Researcher: The starting design is a nanobody against 6-carboxy-5,6,7,8-tetrahydropterin synthase from Alphaproteobacteria.

Target: MYRLCKEFRFESAHKLQRKIKSEESSQIHGHSYRVEIILKGKPNQKTGMIDDAELIETRFSDIKRKLNHKLLNDIEGLSVPTIENISFFIWKELKPIFPGLDKVIVYRDSLFESCSYSEEVY

Starting binder: QVQLQESGGGLVQAGGSLRLSCAASGNVSLSGMAGWYRQAPGKEREFVAAIFSDGYTFYADSVKGRFTISRDNAKNTVYLQMNSLKPEDTAVYYCASLDEDYWGQGTQVTVSS

Modelled complex:
């Protein structure tokens, strides 16, 4: 089995609610994110590719467009925009398109942290 | 220790313009996501404008079309050009590094009617 990794980056904002210190305080915080998408499979004998490279590029660009330069809290499914929820959001968008989707990893490199989402088949 | 310093505030008549500057020093960088907030007397601090690391800008509806955020990475400085000022723009304006969560001490802007 081969694993193809493709990366994109986006930058977005989110609102933080500080209920303990300030009941009505909304602070905008921003991060640069790095996303790794891992597709698992065997190369097609005719094309030599695990999946269509143009389809991969197009669909990953569409996901980037949904997230980049956005206030994440306004996106359906990301009202609480943690890297856990961002990784799952991206998974849900890509899994129907790419049956070989193995893993989505979202990084905040400036904070040295990441979250991966994958489904294990029992 | 102050690592973000705003300047350029003052008194101006309605319809006038001001340009605010925010200079970073020490370990603080304004090359990431940076922005401006304001706080009027008796009100909560509110978002005004932000600039992303790639230069894309984002504004509160109340200032869109009148205010422009910009940055000079060589000078580690962020600017807020405020045109067509209204009395409702009167506030203390704060600069922030939004990805590092550093804040300046603020500069007073007063718009007389």
């Amino acid at each position: 089995m081969y694993r193809l990794c493709k990366e994109f980056r986006f930058e977005s904002a989110h609102k933080l609610q500080r209920k303990i210190k300030s009941e009505e305080s909304s602070q905008i915080h921003g991060h640069s994110y790095r996303v790794e998408i891992i597709l698992k499979g065997k190369p097609n004998q005719k094309t030599g590719m695990i999946d269509d490279a143009e389809l991969i590029e197009t669909r990953f660009s569409d996901i980037k467009r949904k997230l980049n330069h956005k206030l994440l809290n306004d996106i359906e499914g990301l009202s609480v925009p943690t890297i856990e929820n961002i990784s799952f959001f991206i998974w849900k968008e890509l899994k129907p398109i790419f049956p070989g989707l193995d893993k989505v990893i979202v990084y905040r490199d400036s904070l040295f942290e990441s979250c991966s989402y994958s489904e294990e088949v029992y | 220790q102050v690592q973000l310093q705003e300047s350029g505030g003052g008194l101006v008549q309605a319809g006038g313009s001001l340009r605010l500057s925010c200079a970073a020093s020490g370990n603080v960088s304004l090359s990431g996501m940076a922005g401006w907030y304001r706080q009027a007397p008796g009100k909560e601090r509110e978002f005004v404008a932000a600039i992303f690391s790639d230069g894309y800008t984002f504004y509160a509806d109340s200032v869109k079309g009148r205010f422009t955020i910009s940055r000079d990475n060589a000078k580690n400085t962020v600017y807020l050009q405020m045109n067509s000022l209204k009395p409702e723009d009167t506030a203390v304006y704060y600069c922030a590094s939004l990805d590092e969560d550093y804040w300046g001490q603020g500069t007073q802007v007063t718009v007389s009617s």

Numbering runs sequentially along each chain, not by an antibody scheme. How does the binder sit?

Modeller: The structures are computed, so every effect on binding is a prediction, not a measurement. In the binder's CDR2, Phe52, Ser53, Asp54 and Tyr56 gather around target Glu11 and His69. Met33 in CDR1 lies against target Ala13 and Gly30, while CDR3 meets target His29 and Gly30. The framework reaches target Gln27 and Ile28.

Researcher: Binder Ser31, in CDR1, makes no lasting target contact. Is glycine in place of Ser31 something I'd regret ordering?

Modeller: No, predicted binding improves greatly, and this design becomes the current lead. Gly31 makes no lasting contact either, but binder Asp99 gains hydrogen bonds to target His31 and Ser110, and binder Phe52 reaches target Ala13. Binder Ser53 loses its backbone hydrogen bond to target Glu11. Glycine's flexibility may let the loops settle better.

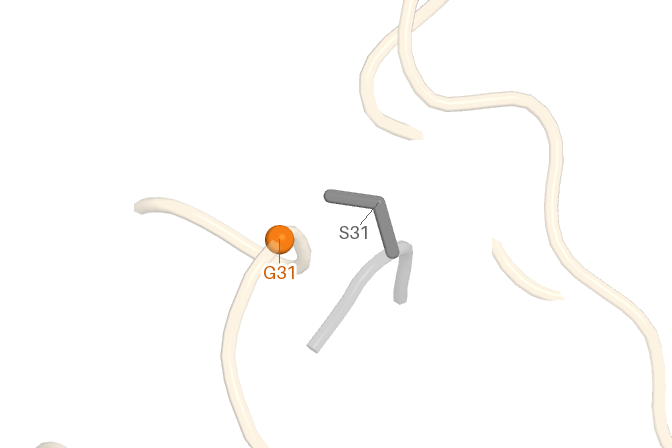
Glycine in place of Ser31, with the old side chain gray and the new orange; target residues, blue in close-ups, are too distant to appear. Here and below, any dashes link polar atoms that lie close in one sampled model; the description keeps to bonds found in a majority of the models.

Researcher: Binder Asp101, in CDR3, rests against target His29. Could you tell me whether arginine in place of Asp101 improves affinity?

Modeller: No, predicted affinity drops. Arginine finds no stable partner, and the binder shifts. Despite new contacts elsewhere, binder Tyr56 leaves target His69 and binder Leu98 loses its bond to target Gly30. The longer, oppositely charged side chain may unseat CDR3.

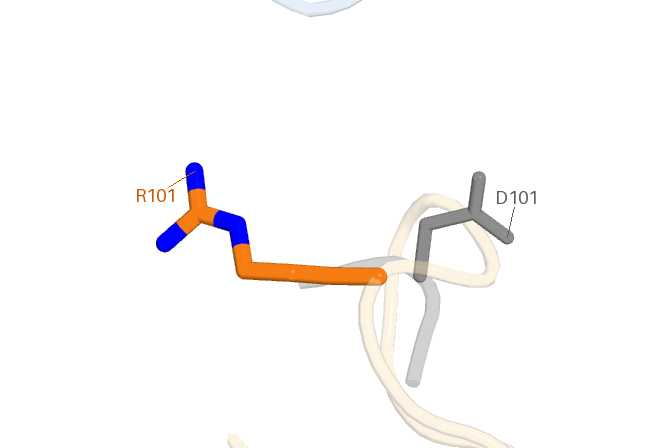
Arginine in place of Asp101, with the old binder laid onto the new pose and no target residue near enough to draw.

Researcher: Binder Phe52 nestles against target Glu11, Ser12, Ala13 and His69. Would leucine in place of Phe52 hurt how the binder sticks?

Modeller: Yes, it's predicted to hurt badly. No reliable binding arrangement emerges. Leucine is hydrophobic too, but probably cannot cover this patch as the flat ring does.

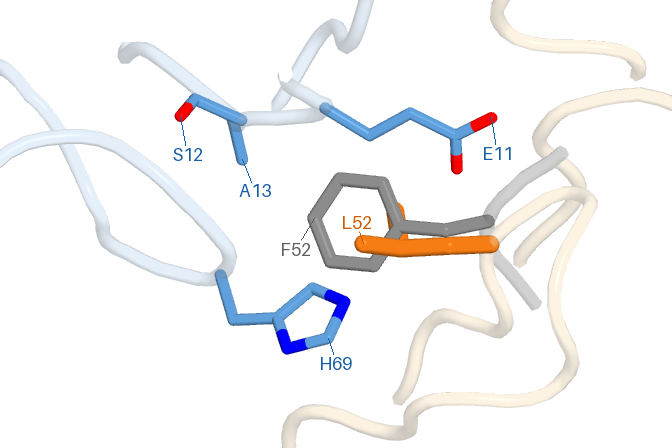
Leucine in place of Phe52, beside target Glu11, Ser12, Ala13 and His69.

Researcher: Evaluate asparagine in place of Phe52, on that same patch: better binder, worse, or equivalent?

Modeller: A far worse binder in the prediction, again with no dependable placement. A small polar amide presumably gives up the ring's packing.

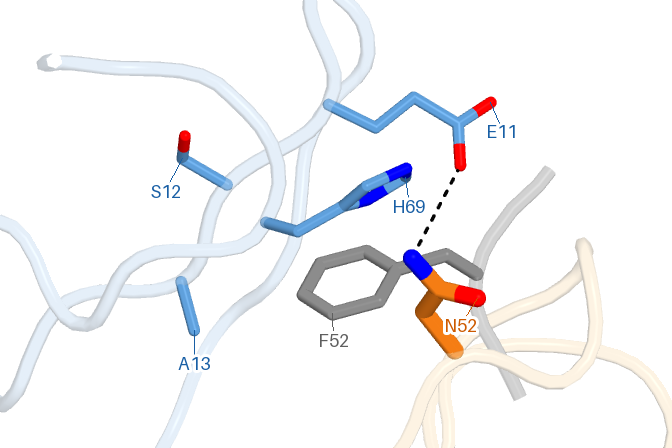
Asparagine in place of Phe52, beside target Glu11, Ser12, Ala13 and His69.

Researcher: Binder Leu98 hydrogen-bonds to target Gly30, backbone to backbone. Frankly, is methionine in place of Leu98 bad news?

Modeller: Yes, modelled binding suffers. Methionine touches target His29, but the backbone bond goes. Binder Asp101 and Phe52 lose target His29 and Ala13 respectively, though binder Ser53 regains its backbone bond. The flexible side chain may draw the main chain out of register.

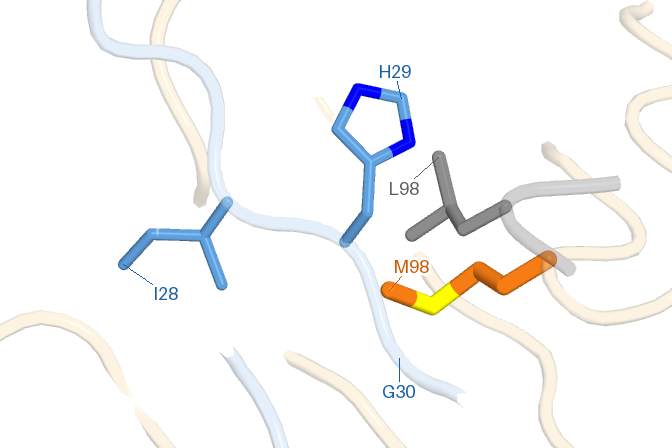
Methionine in place of Leu98, near target Ile28, His29 and Gly30.

Researcher: Binder Asp54 touches target Glu11 and His69, hydrogen-bonding to the latter. Explain what leucine in place of Asp54 does.

Modeller: It is expected to impair binding severely, and the binder's position becomes uncertain. Leucine's side chain cannot hydrogen-bond, which may be part of the cost.

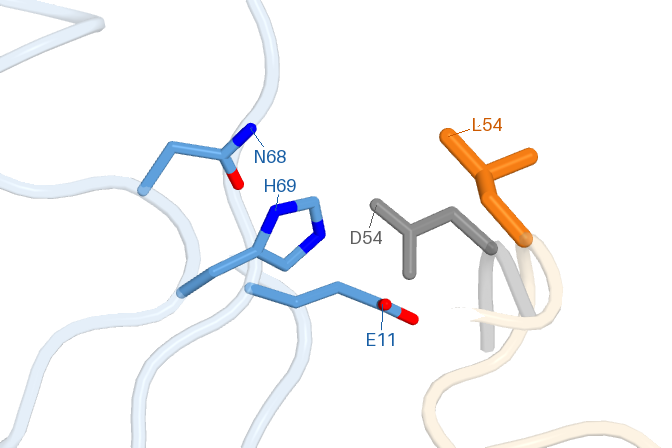
Leucine in place of Asp54, near target Glu11, Asn68 and His69.

Researcher: Binder Tyr56 also leans on target His69. Would I regret ordering isoleucine in place of Tyr56?

Modeller: Probably; predicted binding gets much worse, with no convincing complex. A branched aliphatic group likely cannot match an aromatic ring against histidine.

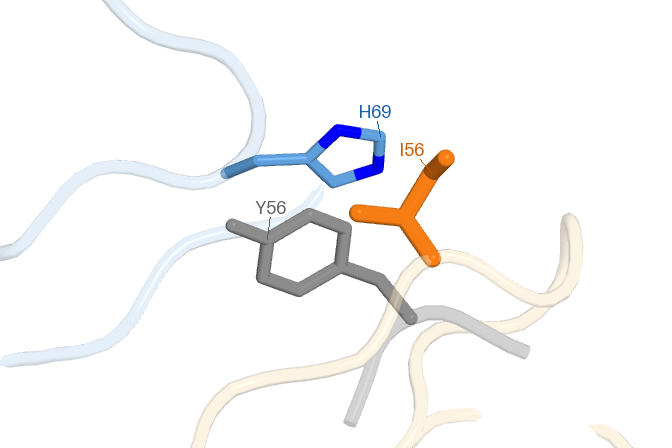
Isoleucine in place of Tyr56, beside target His69.

Researcher: Binder Met33 sits against target Ala13 and Gly30. Please tell me whether arginine in place of Met33 improves affinity.

Modeller: No, computed affinity drops sharply, and the binder cannot be placed reliably. This snug spot probably has no room for a bulky charged group that needs water or a partner.

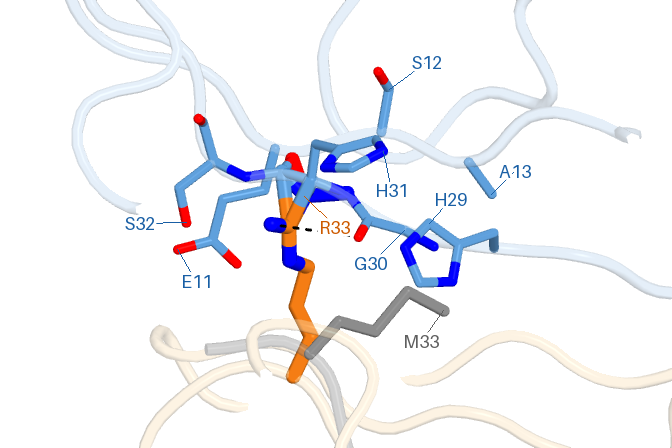
Arginine in place of Met33, with target residues including Ala13, His29 and Gly30.

Researcher: Binder Ser53 only grazes target Glu11 and Ser32. Would tyrosine in place of Ser53 hurt binding?

Modeller: No, it's predicted to help, actually, and the mutation joins Gly31 in the current lead. Tyrosine brushes the same residues just as lightly, while binder Met33 gains contact with target His29. The contacts don't clearly explain the gain.

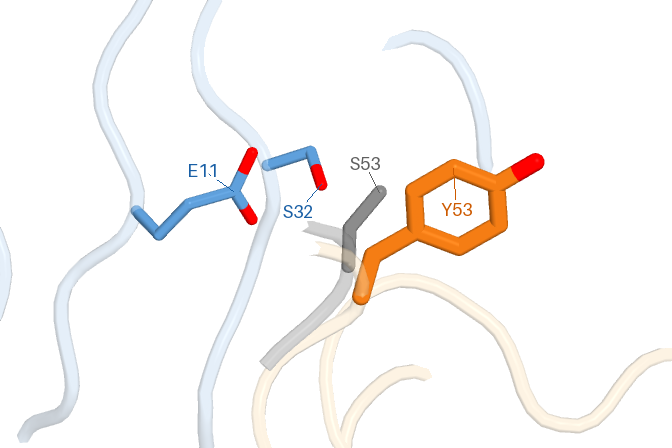
Tyrosine in place of Ser53, near target Glu11 and Ser32.

Researcher: Evaluate asparagine in place of Tyr56, the binder ring resting on target His69: better, worse, or equivalent?

Modeller: A worse binder than the current lead, by prediction. Asparagine hydrogen-bonds to that histidine's backbone, but the pose moves. The binder gains contacts at target Gln27 and Leu71, while its Met33 loses target Ile28 and His29, and its Phe52 loses target Glu11. As with isoleucine, the ring seems to be missed.

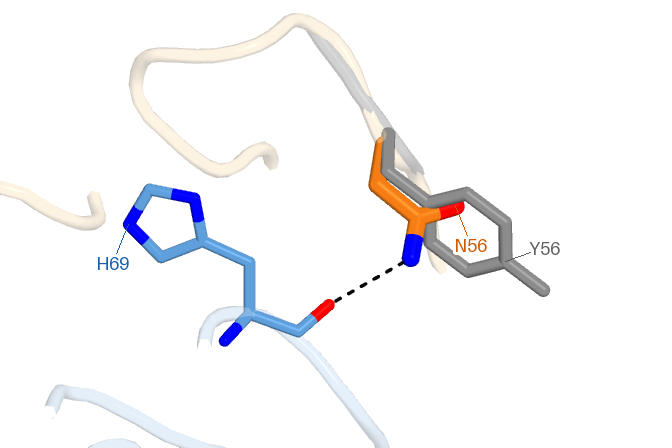
Asparagine in place of Tyr56, beside target His69, with the old binder laid onto the new pose.

Researcher: Binder Phe52 still covers target Glu11, Ser12, Ala13 and His69. Plainly, is tryptophan in place of Phe52 bad news?

Modeller: Yes, predicted binding suffers heavily. Tryptophan keeps those partners, and binder Met33 losing target His29 hardly explains so large a drop. Taken with leucine and asparagine, this suggests a site fitted to phenylalanine's size and shape.

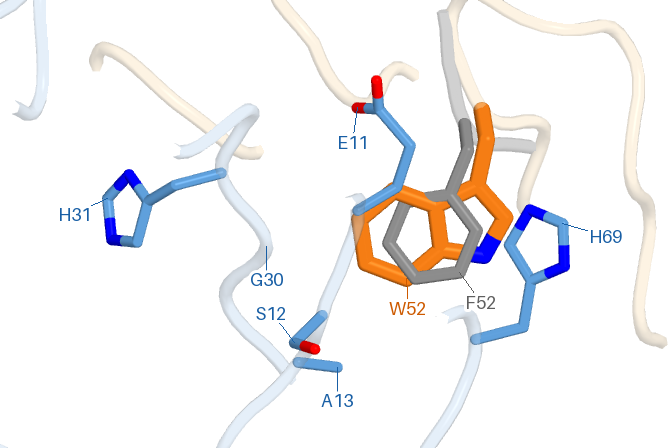
Tryptophan in place of Phe52, with target residues including Glu11, Ser12, Ala13 and His69.

Researcher: Binder Asp54 bonds to target His69 but sits near target Glu11, another negative charge. Explain what asparagine in place of Asp54 does.

Modeller: It greatly impairs modelled binding, leaving no trustworthy pose. Asparagine is similar in size but neutral, so the carboxylate's interaction with the histidine may outweigh any repulsion.

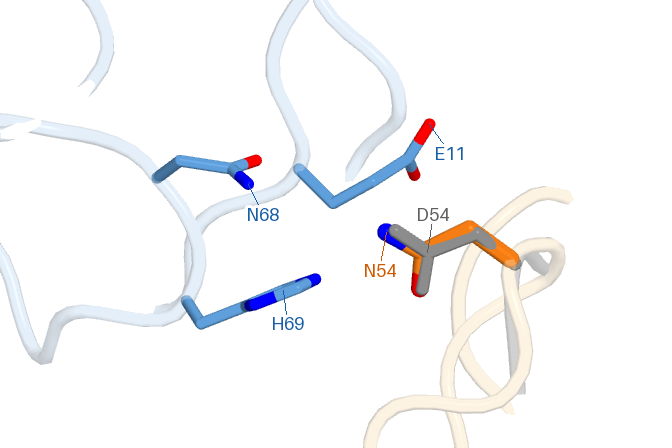
Asparagine in place of Asp54, laid onto the earlier design's pose, near target Glu11, Asn68 and His69.

Researcher: Lysine in place of Asp54 puts a positive charge by those same target residues, Glu11 and His69. Would I regret ordering it?

Modeller: Probably; computed binding gets far worse. The placement is too uncertain to show any salt bridge, and losing the carboxylate again seems costly.

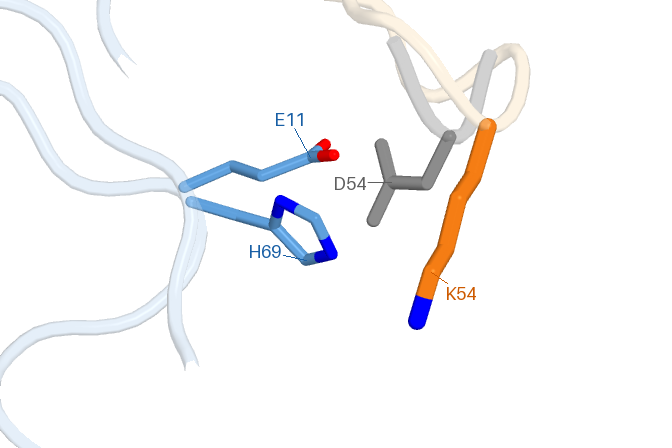
Lysine in place of Asp54, near target Glu11 and His69.

Researcher: Binder Phe58, in CDR2, just skims target Ala13. Could you tell me whether tryptophan in place of Phe58 improves affinity?

Modeller: Yes, predicted affinity improves, and the current lead now carries Trp58 too. It presses against target Ala13, Ile28, Lys70 and Leu71, although binder Met33 loses target His29. The larger ring likely covers a mostly nonpolar surface that phenylalanine scarcely reaches.

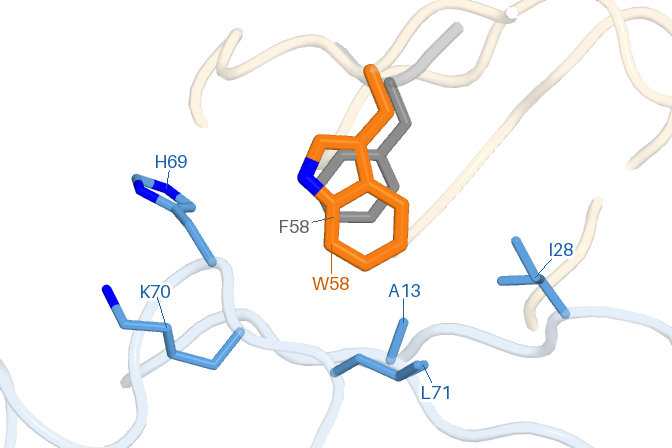
Tryptophan in place of Phe58, among target Ala13, Ile28, His69, Lys70 and Leu71.

Researcher: In this design, binder Asp54 still touches target Glu11 and bonds to target His69. Would histidine in place of Asp54 hurt?

Modeller: Yes, it's predicted to hurt a great deal. The new histidine touches target Glu11 but loses target His69. Binder Tyr53 gains a backbone hydrogen bond to target Glu11, and binder Glu44 comes near the like-charged target Glu23. The lost aspartate–histidine pairing is the likely cause.

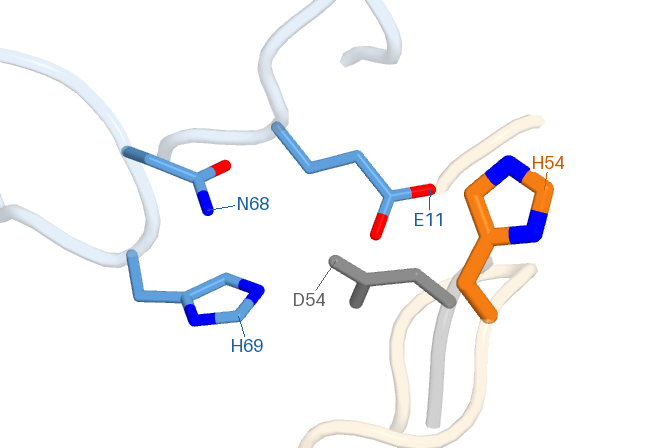
Histidine in place of Asp54, near target Glu11, Asn68 and His69.

Researcher: Evaluate arginine in place of Asp54, at that same contact with target Glu11 and His69: better, worse, or equivalent?

Modeller: A much worse binder is predicted, with no credible docking. Long and positive, arginine presumably cannot stand in for a short hydrogen-bond acceptor.

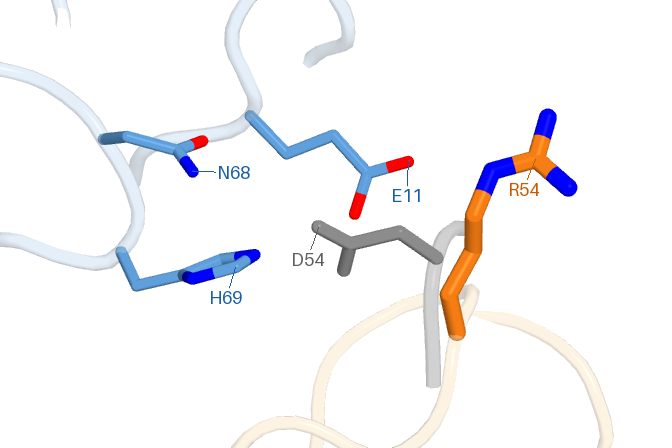
Arginine in place of Asp54, near target Glu11, Asn68 and His69.

Researcher: Binder Asp99, in CDR3, lies against target His31 and hydrogen-bonds to it and to target Ser110. Honestly, is tyrosine in place of Asp99 bad news?

Modeller: Yes, expected binding suffers greatly. Tyrosine contacts target Gly30, His31 and Ser110 and keeps a hydrogen bond to the serine, but loses the one to the histidine. Extra packing apparently cannot replace that bond or the charge.

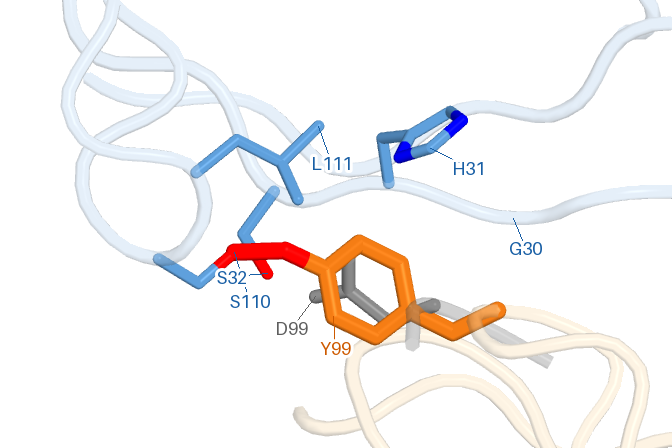
Tyrosine in place of Asp99, with target residues including Gly30, His31 and Ser110.

Researcher: Which design is best overall?

Modeller: The one with glycine in place of Ser31, tyrosine in place of Ser53 and tryptophan in place of Phe58. It is predicted to bind far better than the start, and its interface is modelled with confidence.

Final binder: QVQLQESGGGLVQAGGSLRLSCAASGNVSLGGMAGWYRQAPGKEREFVAAIFYDGYTWYADSVKGRFTISRDNAKNTVYLQMNSLKPEDTAVYYCASLDEDYWGQGTQVTVSS

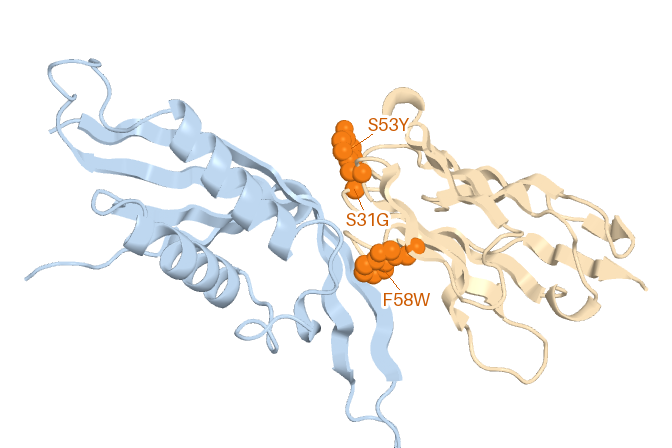
The whole final complex, target pale blue and binder pale orange, with side chains that differ from the start as orange spheres.

Researcher: What does this target want from a binder?

Modeller: The predictions favor an aromatic CDR2: Phe52 over target Glu11, Ser12, Ala13 and His69, Tyr56 against target His69, and Trp58 across target Ala13, Ile28, Lys70 and Leu71. They favor short acidic side chains facing histidines, with binder Asp54 bonding to target His69 and binder Asp99 to target His31 and Ser110. Binder Met33 supplies uncharged packing, and binder Leu98 a backbone bond to target Gly30. The binder's Gly31 and Tyr53 are also favored, possibly for indirect reasons.

On the binder, the predictions argue against arginine at 33 or 101, methionine at 98, tyrosine at 99, resizing Phe52 or removing the ring at 56. They also argue against replacing Asp54, even though it sits beside a like charge.